# Redesigning a nanobody against a bacterial HEPN domain-containing protein

The target is a HEPN domain-containing protein from bacteria.

Target sequence: MDDLSRQWAERAQYDLDTADAMFKAERHLYVLFCCQQAVEKALKAVIVKKTGELPPRIHNLLRLAETAGMQSSEEQIDLFTKLSAYYIQTCYPEEIMAAGAGTTPELAREALGRTERTVKWVLSILQ

Starting nanobody, numbered sequentially along the chain: QVQLQESGGGLVQPGGSLRLSCAASGTIPSINAMGWYRQAPGKERELVASIINIGYTYYAESVEGRFTISRDNVKNTLYLQMNSLKPEDTAMYYCRDHFYGSWGQGTQVTVSS

Structure prediction before any mutation:
Amino acid sequence: MDDLSRQWAERAQYDLDTADAMFKAERHLYVLFCCQQAVEKALKAVIVKKTGELPPRIHNLLRLAETAGMQSSEEQIDLFTKLSAYYIQTCYPEEIMAAGAGTTPELAREALGRTERTVKWVLSILQ
Amino acid sequence: QVQLQESGGGLVQPGGSLRLSCAASGTIPSINAMGWYRQAPGKERELVASIINIGYTYYAESVEGRFTISRDNVKNTLYLQMNSLKPEDTAMYYCRDHFYGSWGQGTQVTVSS
């Protein structure tokens, strides 16, 4: 694994740890945001490993998984689609209050658990 | 929770077009990600296209350029415009809501000469 791929993987783990901290702090919207970031960076680490080039500057998790050459399961496609919806809404200030109201502890806990398993799976490809 | 009902499937010749509809009813959250999936006989169900509430879309490589996903938020209806249909597009097509994880019952699309 080259230095750039490793740096992306380390940043993915950092975002995952931040998601856990946000869950403990009951900042559930930010749990989902950090989960999206963790998956994005994990996929970019794989893309860098396979291509030796800078990863594409996109946030679409489904597109990134495709570019990484990963065969995503239905469960993973569901997670990526869901995280993308929450990520996009946090990019629009007028939408963030509505998104926060709809983000329950149960949703955040589920997303965190699924994201932990998915990031572990994605990064295992670097071994 | 949300209820989903697909329509618009049918038999069509190669090169033809169909428009699928998915009517959504019930509690529809402001955060909304929906998609079209398909399952051919003997194959795993696959994501064809998805759209989130502000119009950001994704397409599987096999359908990009031929299919267009869209949503009417007033009617709470998801659409899939399918052009230049190929026999490989033959499948049961399902609508899915990614917030609650709900599925429709499916609508059959058959492309044959």

Every contact and every outcome described here is a structure prediction model's reading of the interface, not a laboratory measurement.

## 1. H98D

The first working design was the starting nanobody itself. The mutation replaced His98, in the binder's CDR3, with aspartate. His98 had hydrogen-bonded to the target's Asp78 and lain against Asp78 and Thr81.

The design came out far behind in the prediction, so the starting nanobody remained the working design. Asp98 could not be placed with any confidence. A likely reason is charge: the mutation set a second acid beside the target's Asp78, where two negative charges would repel.

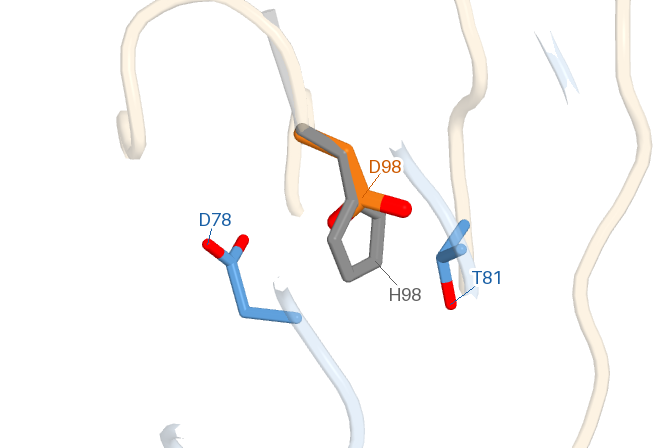
H98D laid onto the earlier design's pose, with the target's Asp78 and Thr81 in blue, the old side chain in gray and the new one in orange. These views use one predicted model apiece and draw its polar contacts as dashes; the text goes by what most predictions agree on, which may be fewer bonds.

## 2. A33W and Y58W

Two mutations came together, both to tryptophan. Ala33, in CDR1, had made only light contact with the target's Thr81 and Ala85. Tyr58, in CDR2, had packed against the target's Leu62 and Arg63.

The pair was expected to hurt binding badly, and the working design did not change. Neither tryptophan settled into a reliable position. Tryptophan is far bulkier than alanine, so crowding at position 33 is a plausible cause, but the two mutations were never separated.

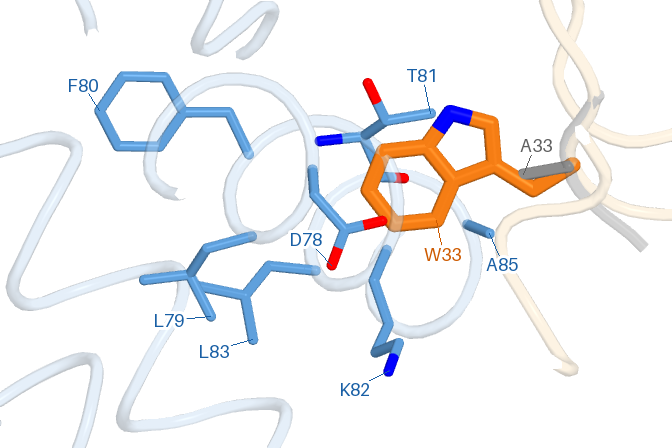
A33W laid onto the earlier design's pose, near the target's Thr81, Leu83 and Ala85.

## 3. H98F

This design returned to CDR3 position 98, still histidine in the working design, with its hydrogen bond to the target's Asp78 and its packing against Asp78 and Thr81. The mutation made it phenylalanine.

This time the modelled interface improved, and H98F was carried forward as the new working design. Phe98 kept the packing against Asp78 and Thr81 but gave up the hydrogen bond. Elsewhere, the binder's Ile52 gained contact with the target's Ser84, while Asn53 lost its hydrogen bond to Gln89 and Ile54 its contact with Tyr92. The likely gain is that a nonpolar aromatic ring suits a packing role better than histidine does.

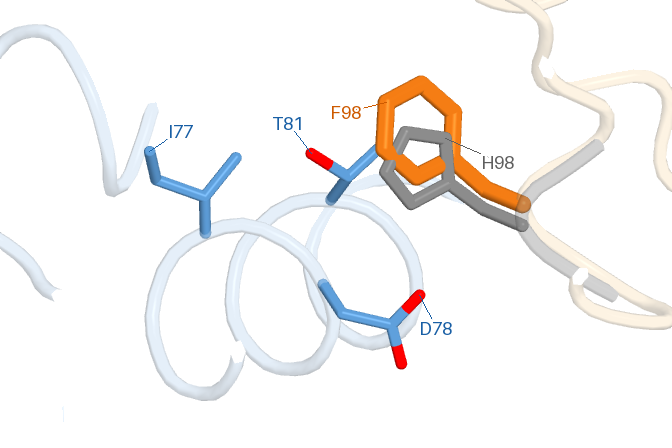
H98F, with the target's Ile77, Asp78 and Thr81.

## 4. N53P and Y59E

Both mutations fell in CDR2. In the new working design, Asn53 only grazed the target's Ile88, and Tyr59 had slight contact with Arg63 and Glu66.

The design was predicted to be a weaker binder, by a plain margin though not a drastic one, and was set aside. Pro53 now lay against the target's Ala85, while Glu59 kept only a faint contact with Arg63. The whole binder also shifted: Pro29, Ile31 and Ala33 picked up contacts with Ala99, Cys91 and Thr81 respectively, while Ile31 let go of Gln89 and Tyr56 let go of Ile88. With two mutations and a moved pose, the contacts do not show which change was responsible.

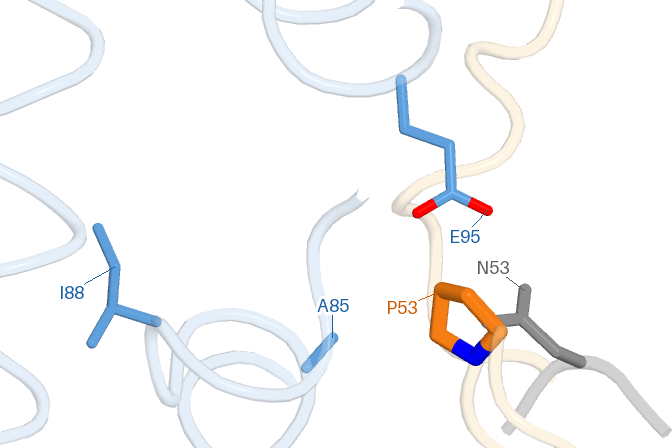
N53P, with the target's Ala85, Ile88 and Glu95.

## 5. N53G

Here position 53 was changed alone, from asparagine to glycine. The working design's Asn53 still had just its light touch on the target's Ile88.

Despite that modest contact, the mutation was predicted to diminish binding severely, and the working design stood. No dependable placement emerged for Gly53. Since so little direct contact was at stake, the cause may lie in the loop itself: glycine removes the side chain and makes the backbone more flexible.

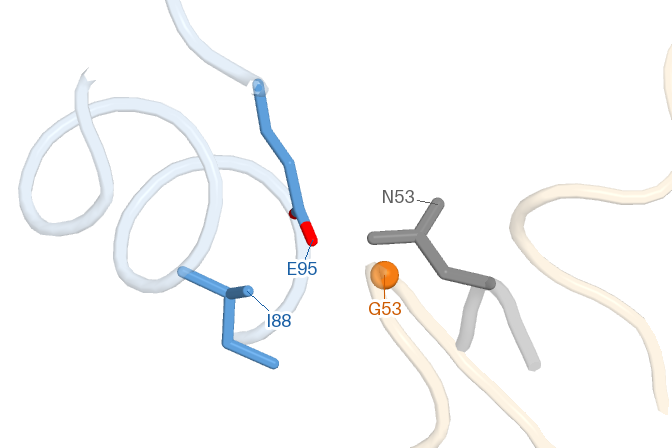
N53G laid onto the earlier design's pose, with the target's Ile88 and Glu95.

## 6. S30G and F98L

One mutation sat in CDR1 and one in CDR3. Ser30 had touched the target's Gln89 and Ala98 only lightly. Phe98 had packed against Asp78 and Thr81.

The prediction put this design far behind, and it was not kept. Neither new residue found a confident position. Leucine is nonpolar like phenylalanine but lacks the aromatic ring, which may matter at position 98. Because S30G came along with it, that remains a suspicion.

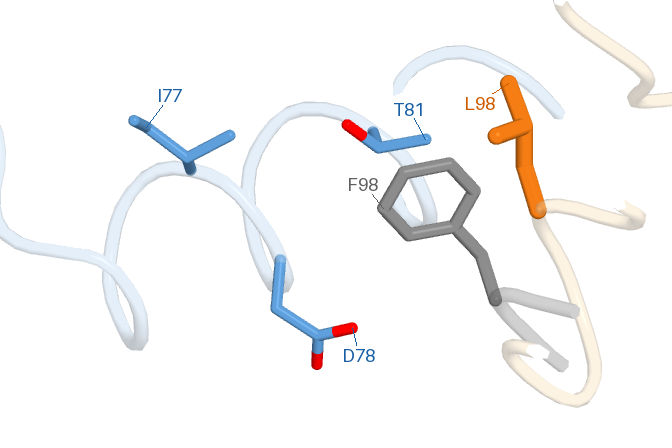
F98L, with the target's Ile77, Asp78 and Thr81.

## 7. S30N and Y56S

Again two mutations arrived together. Ser30, in CDR1, had its light contact with the target's Gln89 and Ala98. Tyr56, in CDR2, had packed against Ile88.

The pair was predicted to boost binding, and this became the working design. Asn30 packed against the target's Ala98, and Ser56 exchanged the old contact with Ile88 for a hydrogen bond to Asn60. The binder's Phe99 also gained contact with Leu107. A small polar serine is well suited to a polar partner such as asparagine, but at this point the credit belonged to the pair.

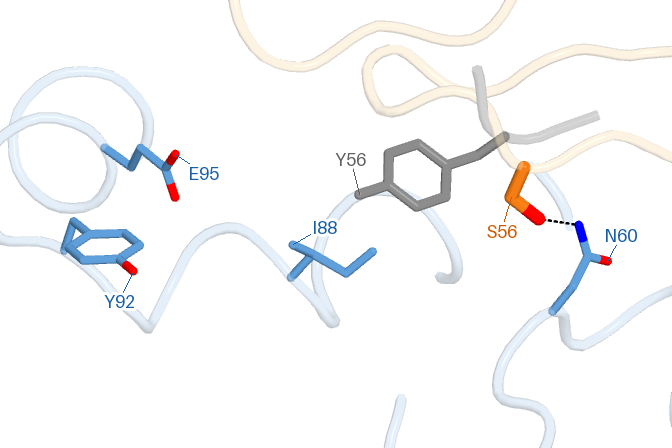
Y56S, with the target's Asn60, Ile88, Tyr92 and Glu95.

## 8. I31L and I52M

Both mutations swapped one nonpolar residue for another. Ile31, in CDR1, had packed against the target's Ala85, Tyr86 and Ala99. Ile52, in CDR2, had packed against Ser84 and Ala85.

Conservative as they look, together they were expected to hurt binding a great deal, and the working design was unchanged. The prediction gave neither Leu31 nor Met52 a trustworthy position. Greasiness was preserved, so side-chain shape is the likelier issue, though the pair does not say at which position.

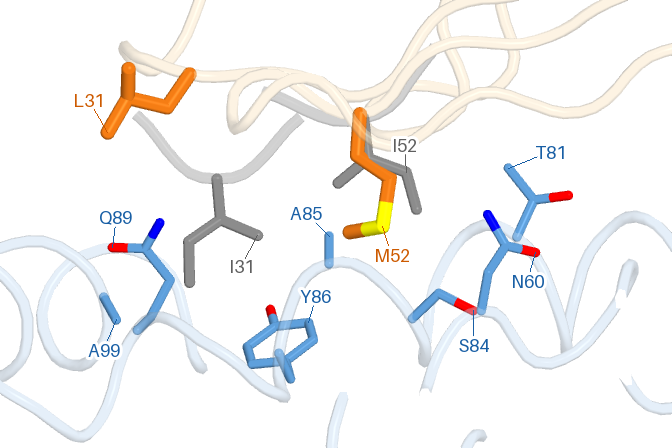
I31L and I52M laid onto the earlier design's pose, with the target's Ser84, Ala85, Tyr86 and Ala99 among the residues drawn.

## 9. S56E and Y59W

Two CDR2 positions changed. Ser56 had hydrogen-bonded to the target's Asn60, and Tyr59 had made slight contact with Glu66.

The modelled interface deteriorated sharply, and the design was dropped, even though both new residues found partners. Glu56 hydrogen-bonded to the backbone of the target's His59 and Asn60 and packed against Ile58 and His59, and Trp59 packed against Arg63. But the pose moved. Ala33 gained Ala85, Ile52 gained Asn60, and Asn53 gained a hydrogen bond to the backbone of Tyr87, while Asn30 lost Ala98 and Ile31 lost both Ala85 and Tyr86. The larger side chains may have pulled the binder away from its CDR1 contacts.

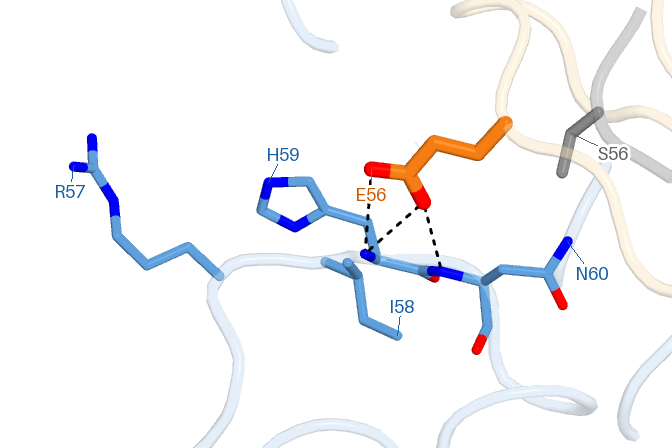
S56E, with the target's Arg57, Ile58, His59 and Asn60.

## 10. N30D and I31P

These neighbors both belong to CDR1. Asn30 had packed against the target's Ala98, and Ile31 against Ala85, Tyr86 and Ala99.

As a pair they came out far behind in the prediction, leaving the working design in place. Asp30 and Pro31 both lacked a confident position. Aspartate brings a charge to a spot beside a nonpolar alanine, and proline stiffens the loop; either could have done the damage.

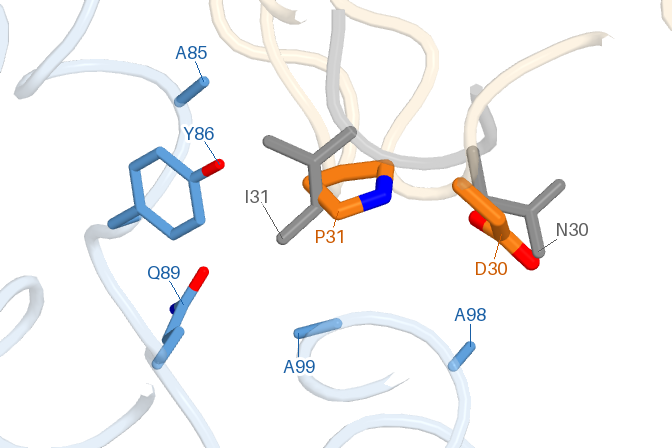
I31P and N30D, with the target's Ala85, Tyr86, Gln89, Ala98 and Ala99.

## 11. R96Y

A single mutation changed Arg96, in CDR3, to tyrosine. Arg96 had formed a salt bridge with the target's Asp78.

The result was predicted to be a much weaker binder, and Arg96 stayed. Tyr96 had no reliable placement. The simplest inference is that tyrosine carries no positive charge and so cannot replace the salt bridge.

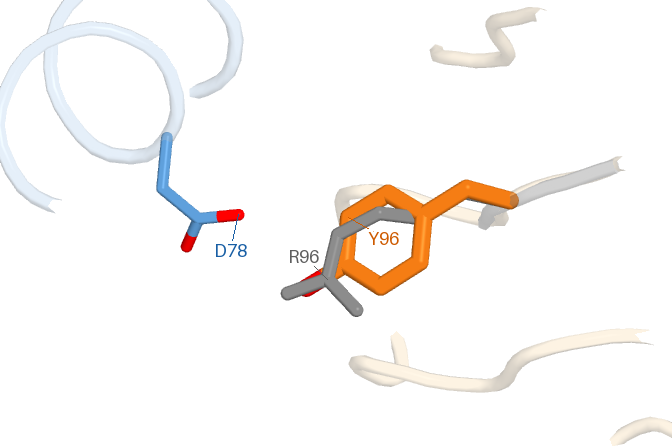
R96Y laid onto the earlier design's pose, with the target's Asp78.

## 12. I52L

This design changed Ile52 alone, to leucine. The isoleucine had packed against the target's Ser84 and Ala85.

Small as the change is, it was expected to hurt binding badly, and the working design held. Leu52 was not confidently placed. Isoleucine and leucine are equally large and equally nonpolar but branch at different points, so the fit at this position appears to depend on shape.

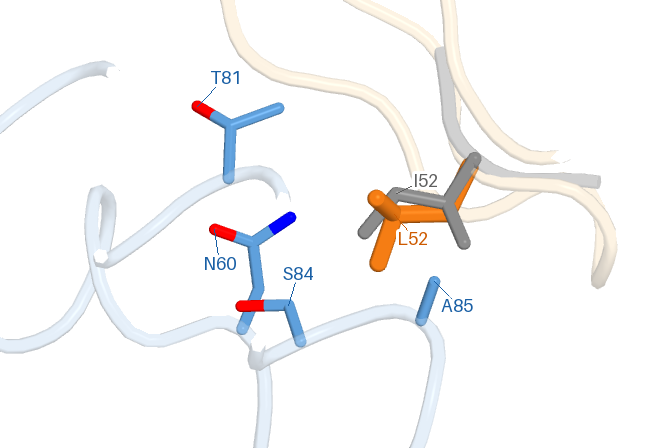
I52L laid onto the earlier design's pose, with the target's Asn60, Thr81, Ser84 and Ala85.

## 13. I52L and F99L

The same CDR2 mutation returned with a partner in CDR3. Ile52 had its contacts with the target's Ser84 and Ala85. Phe99 had packed against Leu107, and its backbone had hydrogen-bonded to Lys82.

This design also fell far behind in the prediction and was not adopted. Neither leucine had a dependable position. I52L alone had already been enough for a large predicted loss, so this result says little about F99L.

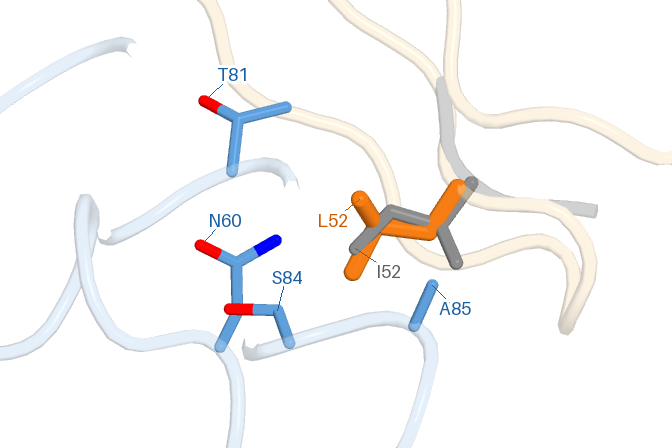
I52L laid onto the earlier design's pose, with the target's Asn60, Thr81, Ser84 and Ala85.

## 14. S56Y

Here Ser56, with its hydrogen bond to the target's Asn60, went back to the original tyrosine while Asn30 stayed in place.

The design was expected to be a weaker binder, by a plain rather than a large margin, so Ser56 was retained. Tyr56 was not short of contacts: it packed against the target's Ile88 and Tyr92 and hydrogen-bonded to Tyr92. The binder's Ile52 also gained Ile88, and Phe98 gained Ile77. What went missing was the bond to Asn60, which may be worth more than the added packing. This comparison isolates position 56, and with Asn30 present it favors serine over tyrosine.

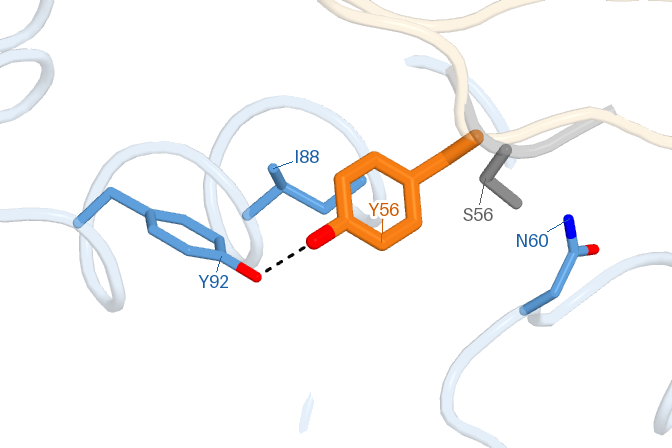
S56Y, with the target's Asn60, Ile88 and Tyr92.

## 15. S56H

Position 56 was tested once more, this time with histidine in place of the serine that bonded to the target's Asn60.

Binding was predicted to diminish severely, and the working design kept its serine. His56 held no lasting contact with the target. Tyr58 gained Glu66, but Ile31 lost Ala85. Histidine is polar but much larger than serine, so size may be what kept it from taking over serine's role.

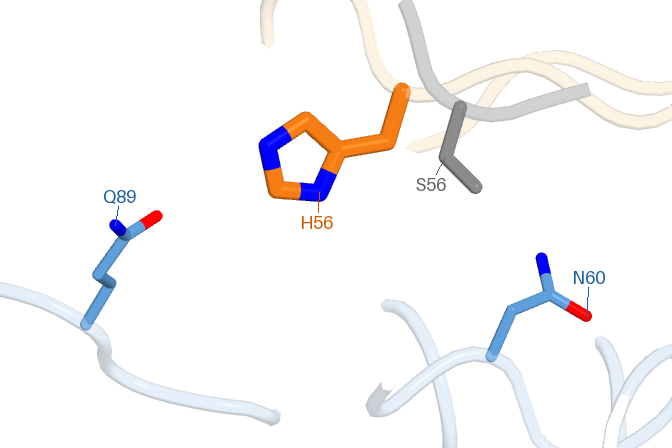
S56H, with the target's Asn60 and Gln89.

## 16. A33K and F99N

One mutation was in CDR1, the other in CDR3. Ala33 had brushed the target's Thr81. Phe99 had packed against Leu107, with its backbone hydrogen-bonded to Lys82.

The pair came out far behind in the prediction, and nothing was carried forward. Neither Lys33 nor Asn99 could be located with confidence. Both mutations put polar groups where nonpolar ones had been, a plausible common fault, though their separate effects are unknown.

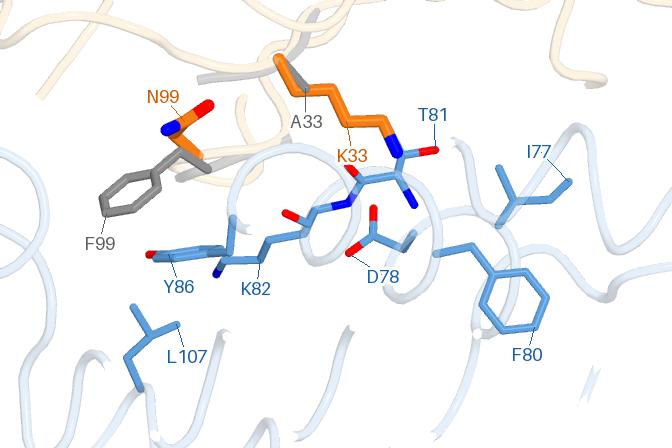
F99N and A33K laid onto the earlier design's pose, with the target's Thr81, Lys82, Tyr86 and Leu107 among the residues drawn.

## 17. F99M

Phe99 now changed alone, to methionine. It still had its packing against the target's Leu107 and its backbone hydrogen bond to Lys82.

The mutation was expected to help, and the design with Met99 became the working one. Met99 lost both of the old contacts and packed instead against the target's Lys82 and Tyr86. Methionine is nonpolar and more flexible than phenylalanine, which may let it settle against these two side chains.

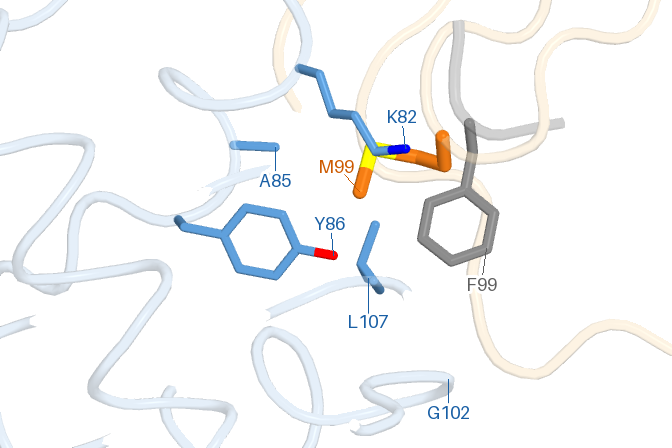
F99M, with the target's Lys82, Ala85, Tyr86, Gly102 and Leu107.

## 18. N32M and M99Y

Asn32, in CDR1, had touched the target's Ala85 only faintly. Met99, in CDR3, had its new packing against Lys82 and Tyr86.

Together the two mutations were predicted to weaken binding greatly, and Met99 stayed. Met32 made no lasting contact. Tyr99 formed a backbone hydrogen bond to the target's Lys82, and its side chain bonded to the backbone of Gly102. Those bonds evidently did not make up for whatever was lost, perhaps including methionine's nonpolar packing, but the pair leaves the cause open.

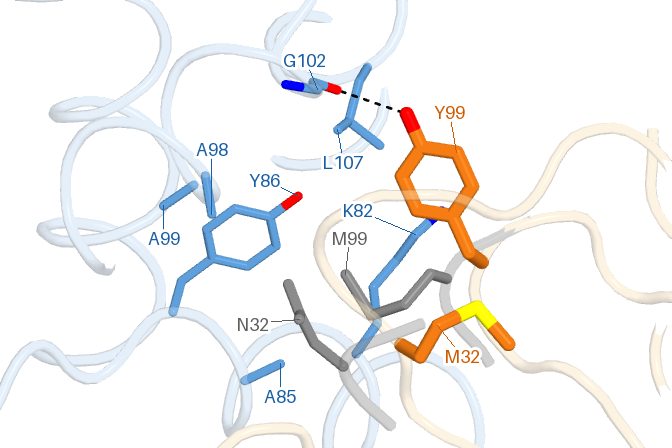
M99Y and N32M, with the target's Lys82, Ala85, Tyr86 and Gly102 among the residues drawn.

## 19. G101D

The last mutation changed Gly101, in CDR3, to aspartate. The glycine had no steady contact with the target.

Even so, the modelled interface deteriorated badly, and the mutation was rejected. Asp101 had no confident position. The contacts do not explain this result; loss of glycine's flexibility in the loop is one possibility.

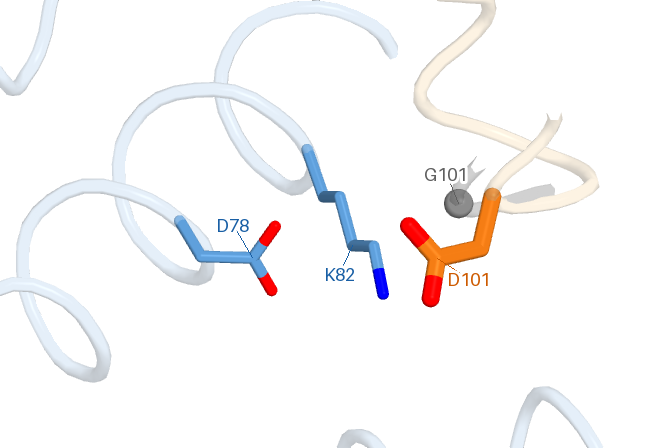
G101D, with the target's Asp78 and Lys82.

## The final design

The best design overall was the one reached with F99M. It carries four mutations relative to the start, S30N, Y56S, H98F and F99M, and is predicted to be a far stronger binder than the starting nanobody.

Final nanobody: QVQLQESGGGLVQPGGSLRLSCAASGTIPNINAMGWYRQAPGKERELVASIINIGSTYYAESVEGRFTISRDNVKNTLYLQMNSLKPEDTAMYYCRDFMYGSWGQGTQVTVSS

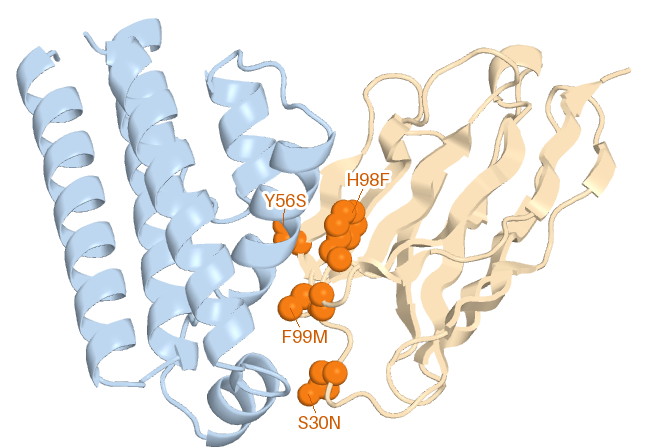
The whole final complex, with the target in pale blue, the binder in pale orange and the side chains that differ from the start as orange spheres.

## What this target wants from a binder

The predictions favor a CDR3 that pairs one positive charge with nonpolar bulk. Position 96 should keep arginine for its salt bridge with the target's Asp78; tyrosine there was costly. Position 98 favors phenylalanine against Asp78 and Thr81. Histidine was second best, aspartate did badly, and leucine failed only alongside another mutation. Position 99 favors methionine, against Lys82 and Tyr86, over phenylalanine. Leucine, asparagine and tyrosine also fared poorly there, but always in pairs.

In CDR2, position 52 wants isoleucine specifically, against the target's Ser84 and Ala85, since leucine alone brought a large predicted loss. Position 56 wants a small polar side chain: serine, bonded to the target's Asn60, outranked both tyrosine and histidine. Asn53 is best left alone despite its slight contact, as glycine there was costly.

Some lessons are looser. CDR1 changes were tested only in pairs, so the value of Asn30 and Ile31 is not isolated, though tryptophan and lysine at position 33 both appeared in designs that did badly. The final model also keeps Arg45 in a salt bridge with the target's Glu74, Leu47 against Ile77, and Tyr58 against Leu62 and Arg63. The first two were never varied, and Tyr58 only within a pair, so keeping them is the cautious choice.

What to avoid, on these predictions, is an acid next to the target's Asp78, a bulky replacement for Ser56, and the assumption that a residue with few contacts, such as Asn53 or Gly101, is free to change.